The target is a DUF6972 domain-containing protein from Cyanophyceae.

Target sequence: MSLENLARNDQRYIDRHLRGTQQMQRELSRTGSADVFVDEAMLRWVEQKLLQNVIFTGRVRGADQYGYLFNDVIGYRIDLKGSEIPLCYGELKIKDGRYHAIPRTKASY

Starting antibody Fv, with heavy (HC) and light (LC) chains each numbered sequentially: VH: QVQLKESGPGLVAPSQSLSITCTVSGFSLTSHVVNWIRQPPGKGLEWLGMIVVAGGTTYNSALKSRLSITKDNSKSQVFLKMNSLQTDDTARYYCAREANDDFAREAFDYWGQGTLVTVSA VL: DIQMTQTTSSLSASLGDRVTISCRASHDIDGALNWYQQKPDGTLKLLIYYASSLDSGVPSRFSGSGSGTDYSLTISNLEQEDVATYFCQQFHTWTLTFGGGTKLEIK

Predicted structure:
Amino acid sequence: MSLENLARNDQRYIDRHLRGTQQMQRELSRTGSADVFVDEAMLRWVEQKLLQNVIFTGRVRGADQYGYLFNDVIGYRIDLKGSEIPLCYGELKIKDGRYHAIPRTKASY
Amino acid sequence: QVQLKESGPGLVAPSQSLSITCTVSGFSLTSHVVNWIRQPPGKGLEWLGMIVVAGGTTYNSALKSRLSITKDNSKSQVFLKMNSLQTDDTARYYCAREANDDFAREAFDYWGQGTLVTVSA
Amino acid sequence: DIQMTQTTSSLSASLGDRVTISCRASHDIDGALNWYQQKPDGTLKLLIYYASSLDSGVPSRFSGSGSGTDYSLTISNLEQEDVATYFCQQFHTWTLTFGGGTKLEIK
């Protein structure tokens, strides 16, 4: 798939990874944790870096995955108690010509 | 091989309690939400409730007072209990796994075969 | 709670036809809708998640569309194996609800 013709995914997928959104709160309640970028500016910057510097890491449920380990904290994993663990790995998921970025500790499978 | 299998009593008298066990394999209850769904004979699907990864539960609001969902992660088992059974609780009872990837989250990607429970005097 | 309505409970069509099954929500669900297939033997399978995304391994003749309160499942070039009951299910709220189902038969 060419990365040149991609559009951002639906806002629901993006909001899940932004602090304070309804989608983030729903994720936290359902799974016990939420992975969020430090802010929207970081999310946007990570998206652009991943689109420019793609390292394919796999295909999960029909979505292509690309990842990159950043030198700085890009986000946090928040648990139900409010504890936060720093995240430095950025993952781009692509399906049906659409992409969104996720902060993680390592590549997902 | 992801599998879910329901095991229940078959026949239950009115006013009694139902207990059904969902035994899972090929995935961990520490990574996936499990839902319970029922289907009365010849009718549609009715969501009963779910148990999330950390053990919290949410129930169908019309049935909440009669339902309890628990699990034992080490035994790979999810339990459904329903009190005060009536004949209209006759149904096939399913357990289903939610996908845990970022795209298909909250979709039921694997279902058990279901177990028939008949409530009859 | 959000009510999901599939007004057509039963539908007959011929092999090769294009079939559309409708699903309507009582409130805007912002695309938070899945479609399931239940074969005559009772087995259930995810077809489409999030209104329009095909699950892995589902034939491309299946498609989903819609927004707001109105959603549809389309089967192009109907095949014998598509004889089943099709259910929509919303996940916009914490309490999940299904449509009543649409049974598809081949004439």

All structures and effects on binding described here are computed predictions, not measurements.

## Variant 1: HC Glu98Val

The starting design serves as the template. Its HC Glu98, in CDR-H3, forms a salt bridge with target Arg30. Glu98Val is expected to lower affinity for the target. The variant cannot be placed reliably, so its contacts are unknown, but valine probably leaves the arginine short of a charge partner.

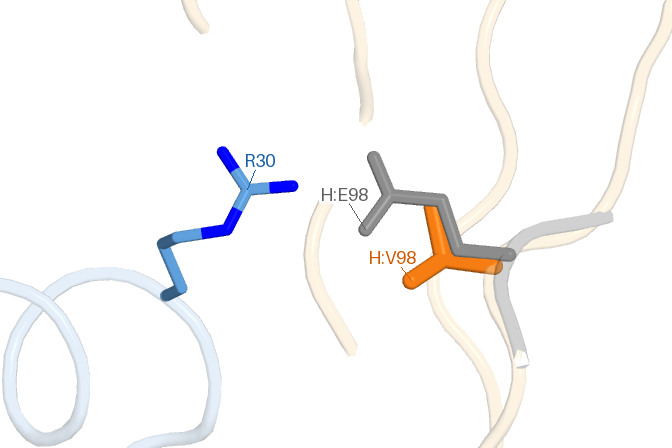
HC Glu98Val laid onto the template's pose, with the old side chain gray, the new one orange and target Arg30 blue. Each close-up shows one of several predicted models, with close polar atoms joined by dashes; the text goes by what most predictions agree on, which may be fewer bonds.

## Variant 2: LC Asp30Phe + Ala32Pro

In CDR-L1, LC Asp30 forms a salt bridge with target Arg12, which LC Ala32 only grazes. Engineered into the template, Asp30Phe + Ala32Pro loosens predicted binding. No dependable complex emerges. The lost charge or a proline-strained loop could be responsible.

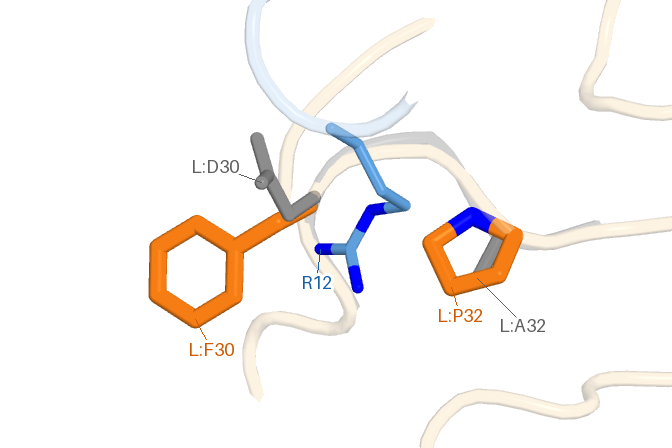
LC Asp30Phe + Ala32Pro beside target Arg12.

## Variant 3: LC Asp30Tyr

This change replaces only LC Asp30, the partner of target Arg12. Where Asp30Tyr is made, the binder's predicted affinity slips. Its placement is uncertain. Tyrosine can form hydrogen bonds, but its neutral ring seems a poor substitute for a carboxylate here.

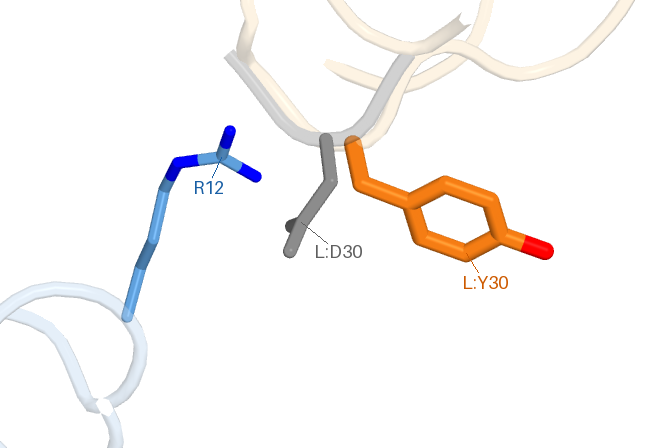
LC Asp30Tyr beside target Arg12.

## Variant 4: HC Asp109Gln

HC Asp109, at the base of CDR-H3, lies against target Arg61 and forms a salt bridge with it. When Asp109Gln is introduced into the template, modelled binding declines. There is no trustworthy structure to inspect, and the cost could reflect glutamine's own fit at the loop base rather than a need for charge.

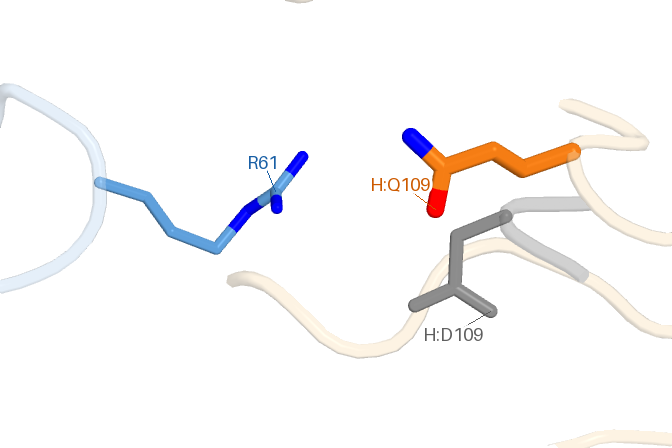
HC Asp109Gln beside target Arg61.

## Variant 5: HC Glu98Asp + LC Trp94Phe

HC Glu98 pairs with target Arg30, while LC Trp94, in CDR-L3, rests against target Arg26 and Arg30. Glu98Asp + Trp94Phe is expected to lower affinity. The binding geometry is left unresolved. Both changes keep the chemical class but shrink the side chain, so reach toward Arg30 may matter, though neither can be blamed alone.

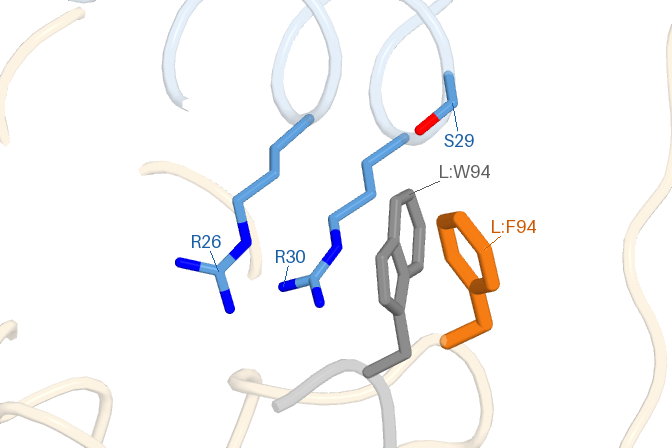
LC Trp94Phe with target Arg26, Ser29 and Arg30.

## Variant 6: LC Asp30Arg

Asp30Arg reverses the charge of the LC residue paired with target Arg12. Built into the template, it loosens computed binding. No reliable pose results, but repulsion between the facing arginines is a plausible cause.

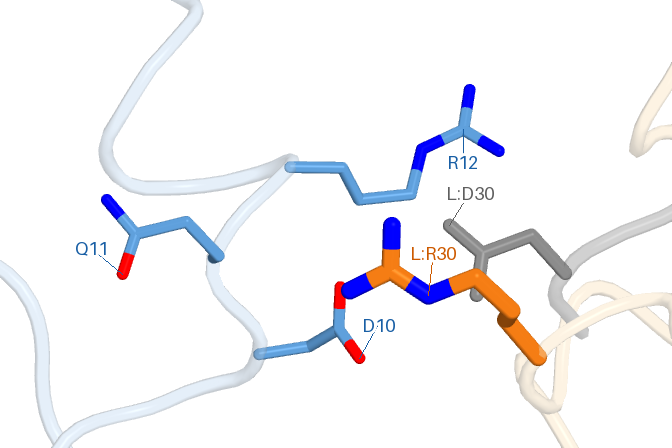
LC Asp30Arg with target Asp10, Gln11 and Arg12.

## Variant 7: LC Ser53Gly

LC Ser53, in CDR-L2, makes only glancing contact with target Lys95 and Asp96. Where Ser53Gly is made, predicted affinity slips. The complex becomes uncertain, and such faint contacts do not explain why. Glycine might loosen the loop where neighbouring LC Leu54 hydrogen-bonds to target Lys95.

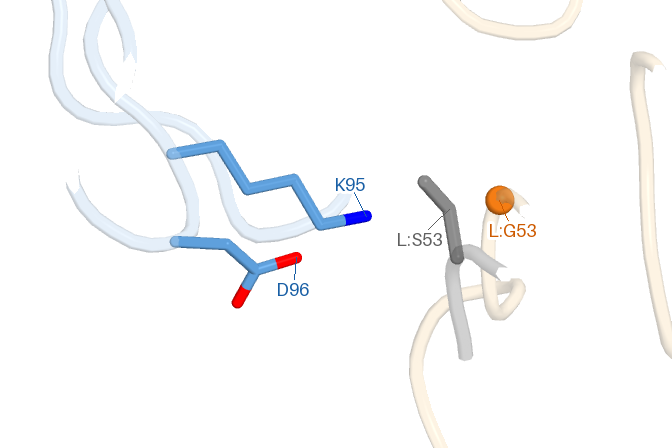
LC Ser53Gly with target Lys95 and Asp96.

## Variant 8: LC Asp30Trp

Asp30Trp puts the largest aromatic side chain in place of the LC acid facing target Arg12. When it is introduced into the template, predicted binding declines. The new contacts cannot be assigned. Together, the substitutions here suggest a preference for a small acid, although each both adds bulk and removes negative charge.

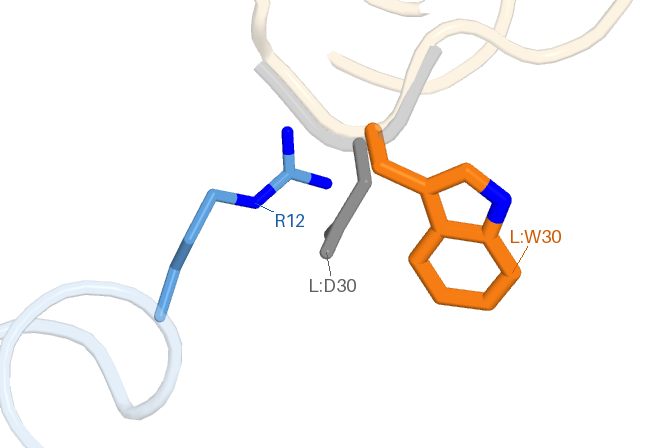
LC Asp30Trp beside target Arg12.

## Variant 9: HC Val52Thr

HC Val52, in CDR-H2, sits against target Arg30. Val52Thr is expected to raise affinity for the target. Threonine keeps that contact, so the contacts alone do not explain the gain. It has nearly valine's shape, and its hydroxyl may better suit the charged surroundings. This variant becomes the template.

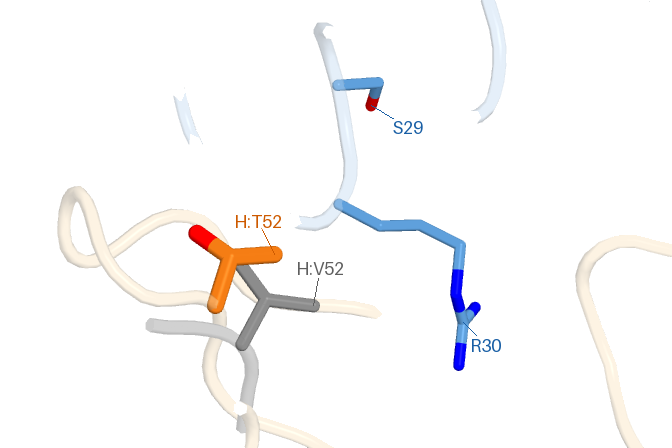
HC Val52Thr with target Ser29 and Arg30.

## Variant 10: LC Tyr49Asp + Tyr50Trp

Framework residue LC Tyr49 touches target Arg61 and hydrogen-bonds to target Lys95, while LC Tyr50, in CDR-L2, lies against target Arg12 and Tyr13. Engineered into the template, Tyr49Asp + Tyr50Trp sharply loosens predicted binding. The variant has no well-defined pose. Aspartate may be too short to replace tyrosine despite the positive charges nearby, or tryptophan too large for its space.

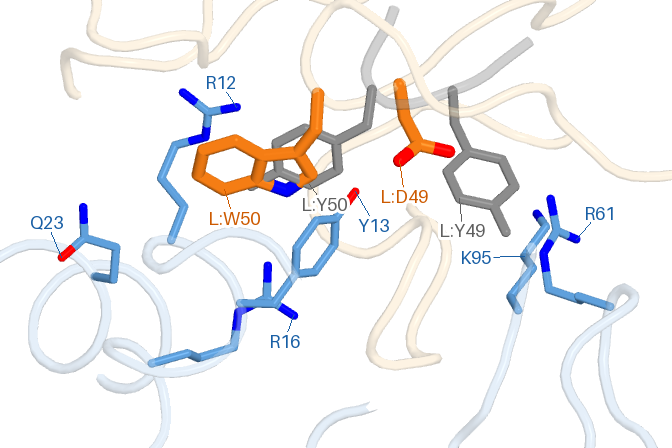
LC Tyr49Asp + Tyr50Trp with target Arg12, Tyr13, Arg16, Gln23, Arg61 and Lys95.

## Variant 11: HC Arg105Phe

HC Arg105, in CDR-H3, forms a salt bridge with target Glu27 and also presses against the like-charged target Arg16. Where Arg105Phe is made, predicted affinity climbs.

The ring settles against target Arg12, Tyr13 and Arg16. HC Asp102 trades a backbone hydrogen bond with target Arg16 for one with His100, LC Tyr50 gains contact with target Asp10, and LC Asp30 loses a backbone hydrogen bond with target Arg12. Relief of repulsion and aromatic packing on the helix probably outweigh the lost salt bridge. The change is carried forward.

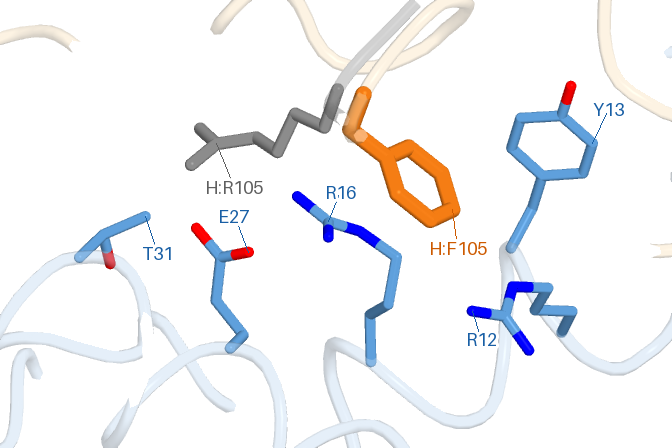
HC Arg105Phe with target Arg12, Tyr13, Arg16, Glu27 and Thr31.

## Variant 12: HC Asp102Phe

HC Asp102, in CDR-H3, forms a salt bridge with target Arg16, hydrogen-bonds to target His17 and His100, and touches target Lys93 and Ile102. When Asp102Phe is introduced into the template, modelled binding declines steeply. No credible complex is obtained. A phenyl ring cannot reproduce those polar bonds and probably crowds the site.

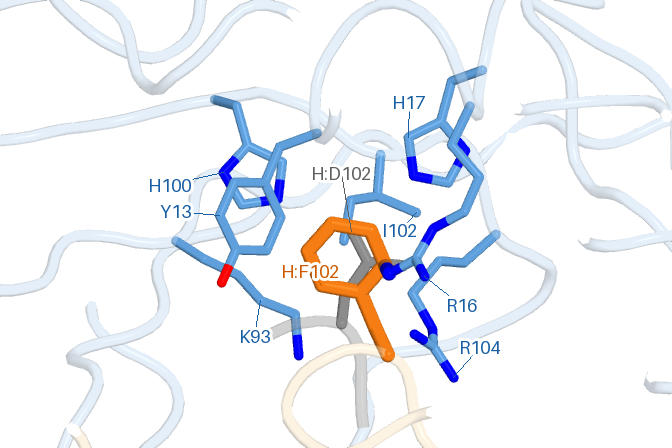
HC Asp102Phe among target Tyr13, Arg16, His17, Lys93, His100, Ile102 and Arg104.

## Variant 13: HC Asp109Pro

Asp109Pro removes the HC carboxylate that pairs with target Arg61 at the base of CDR-H3. It is expected to leave affinity roughly intact.

Proline still touches Arg61, and the like-charged HC Arg97 is no longer close to that target residue. HC Met50, Thr52 and Ala99 gain contact with target Arg30, Thr31 and Arg61 respectively, while HC Val33's contact and HC Val53's backbone hydrogen bond with target Arg30 disappear. The salt bridge thus seems dispensable, perhaps because proline allows a compensating adjustment that glutamine, in an earlier template, does not. The template is unchanged.

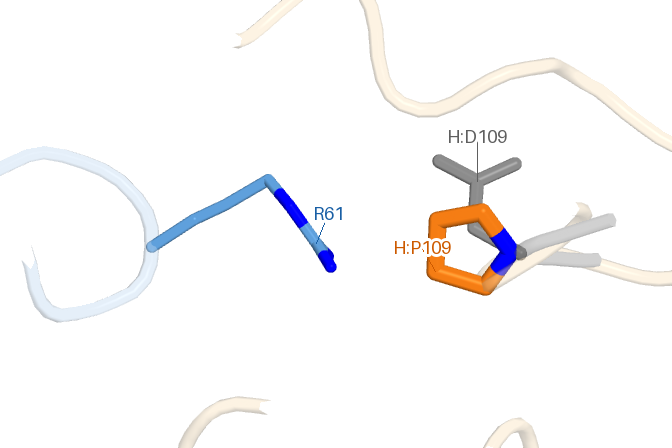
HC Asp109Pro beside target Arg61.

## Variant 14: LC Phe91Thr

LC Phe91, in CDR-L3, touches target Arg12 and makes a backbone hydrogen bond with target Arg26. Built into the template, Phe91Thr roughly preserves predicted binding. Threonine keeps the bond but loses the Arg12 contact, and HC Asp102 loses its backbone hydrogen bond with target His100. The main chain appears to matter more here than the ring. The change is not adopted.

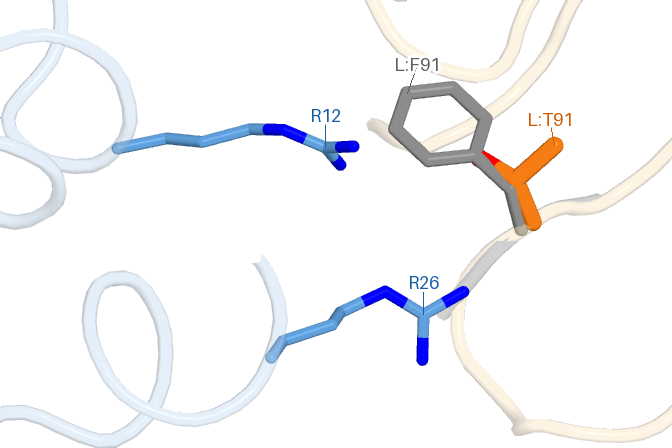
LC Phe91Thr with target Arg12 and Arg26.

## Variant 15: HC Asp102Thr + Phe105Tyr

HC Asp102 bonds with target Arg16, His17 and His100, and HC Phe105 covers target Arg12, Tyr13 and Arg16. Where Asp102Thr + Phe105Tyr is made, computed affinity falls sharply. The binder's position is unresolved. Given Asp102Phe, losing the carboxylate is the likelier cause, but the tyrosine's effect is not isolated.

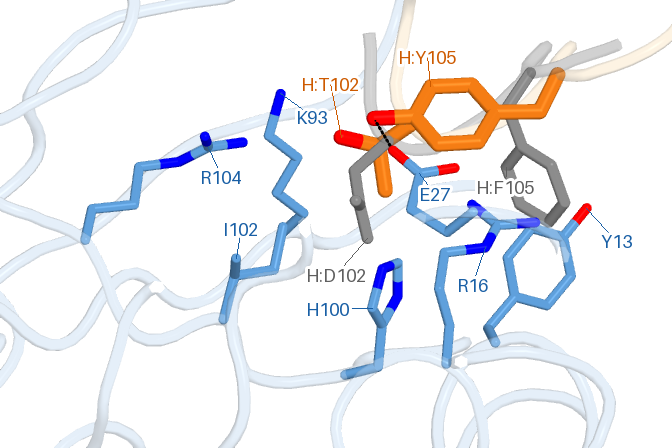
HC Asp102Thr + Phe105Tyr with target Tyr13, Arg16, Glu27, Lys93, His100, Ile102 and Arg104.

## Variant 16: HC Phe105Pro + LC His92Lys

HC Phe105 lies across target Arg12, Tyr13 and Arg16, while LC His92, in CDR-L3, just brushes target Arg26. When Phe105Pro + His92Lys is introduced into the template, predicted binding declines.

Proline retains only the Arg16 contact, and lysine skims target Gln22 and Arg26. HC Asp102's backbone hydrogen bond with target His100 and LC Tyr50's contact with target Asp10, both gained with Phe105, vanish. Losing the ring is a plausible cause, though a lysine near Arg26 could also contribute.

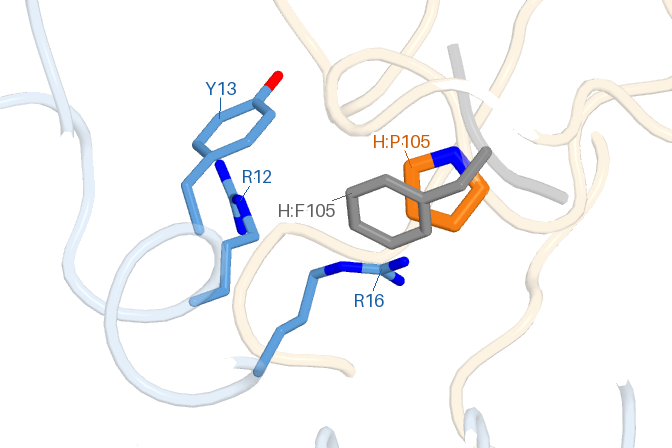
HC Phe105Pro with target Arg12, Tyr13 and Arg16.

## Variant 17: HC Phe103Leu

HC Phe103, in CDR-H3, makes a backbone hydrogen bond with target Tyr13 and rests on the target strand residues Ala63, Lys93, Lys95 and His100. Phe103Leu is expected to raise affinity greatly.

Leucine keeps the bond and the Ala63 and Lys93 contacts, and exchanges Lys95 and His100 for target Arg61. HC Asp101 gains contact with target Val60 and a backbone hydrogen bond with target Lys93, and LC Tyr49 meets target Arg61. HC Val33's contact with target Arg30 and a hydrogen bond from HC Asp102 to target His100 are lost. The smaller, branched side chain probably lets the loop seat more comfortably. This variant becomes the template.

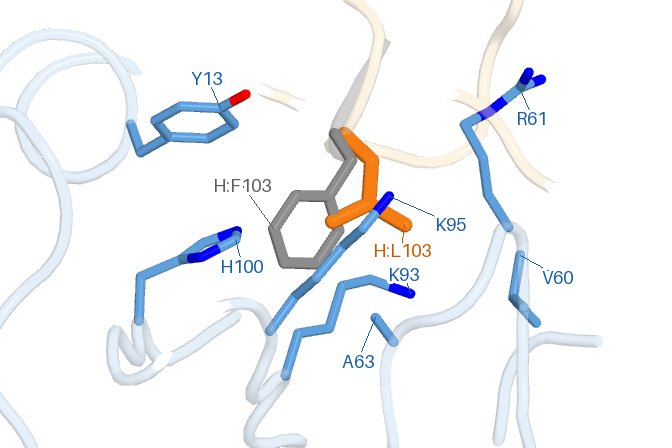
HC Phe103Leu among target Tyr13, Val60, Arg61, Ala63, Lys93, Lys95 and His100.

## Variant 18: HC Ala54Gly + LC Leu96His

HC Ala54, in CDR-H2, grazes target Gly32 and Leu80, and LC Leu96, in CDR-L3, scarcely reaches target Arg26. Engineered into the template, Ala54Gly + Leu96His tightens predicted binding.

Both new residues remain marginal, glycine near target Leu80 and histidine near target Arg26 and Arg30. However, HC Val33 regains contact with target Arg30, and LC His92 gains a backbone hydrogen bond with target Arg26. The benefit may be indirect and cannot be assigned to either change alone. Both are kept.

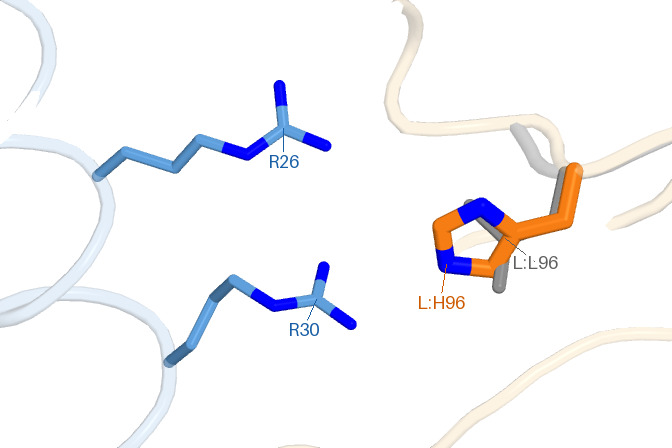
LC Leu96His with target Arg26 and Arg30.

## The resulting design

The best design carries HC Val52Thr + Ala54Gly + Phe103Leu + Arg105Phe and LC Leu96His. It is predicted to bind far better than the start, with a confidently modelled interface.

Final sequences: VH: QVQLKESGPGLVAPSQSLSITCTVSGFSLTSHVVNWIRQPPGKGLEWLGMITVGGGTTYNSALKSRLSITKDNSKSQVFLKMNSLQTDDTARYYCAREANDDLAFEAFDYWGQGTLVTVSA VL: DIQMTQTTSSLSASLGDRVTISCRASHDIDGALNWYQQKPDGTLKLLIYYASSLDSGVPSRFSGSGSGTDYSLTISNLEQEDVATYFCQQFHTWTHTFGGGTKLEIK

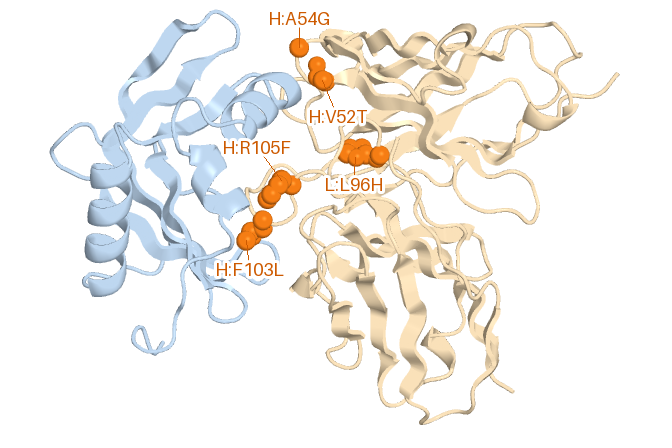
The whole final complex, with the target pale blue, the binder pale orange and the side chains that differ from the start as orange spheres.

## What this target wants

The site is rich in arginine and lysine, and the predictions favor meeting it with acids in CDR-H3. HC Asp102, facing target Arg16, His17 and His100, looks the least replaceable. Glutamate is favored at HC 98 for target Arg30. HC Glu106 pairs with target Arg26 and Arg30, and HC Asp101 and LC Asp55 with target Arg61, though these positions are untested.

Between the acids, the predictions favor hydrophobic side chains of suitable shape: leucine over phenylalanine at HC 103, against the target's strands, and phenylalanine over arginine at HC 105, against its helix. Around target Arg26 and Arg30, they favor threonine at HC 52, and HC Gly54 with LC His96 as a pair. They also support keeping LC Tyr49, Tyr50 and Trp94, although that evidence comes from combined changes. LC 91 tolerates threonine, and HC 109 tolerates proline but fares worse with glutamine.

The predictions argue against stripping the acids from HC 98 and 102, placing arginine beside target Arg12 or Arg16, and putting glycine at LC 53. Bulky replacements for LC Asp30 are also disfavored in the starting design, although that residue is not among the main contacts of the final interface.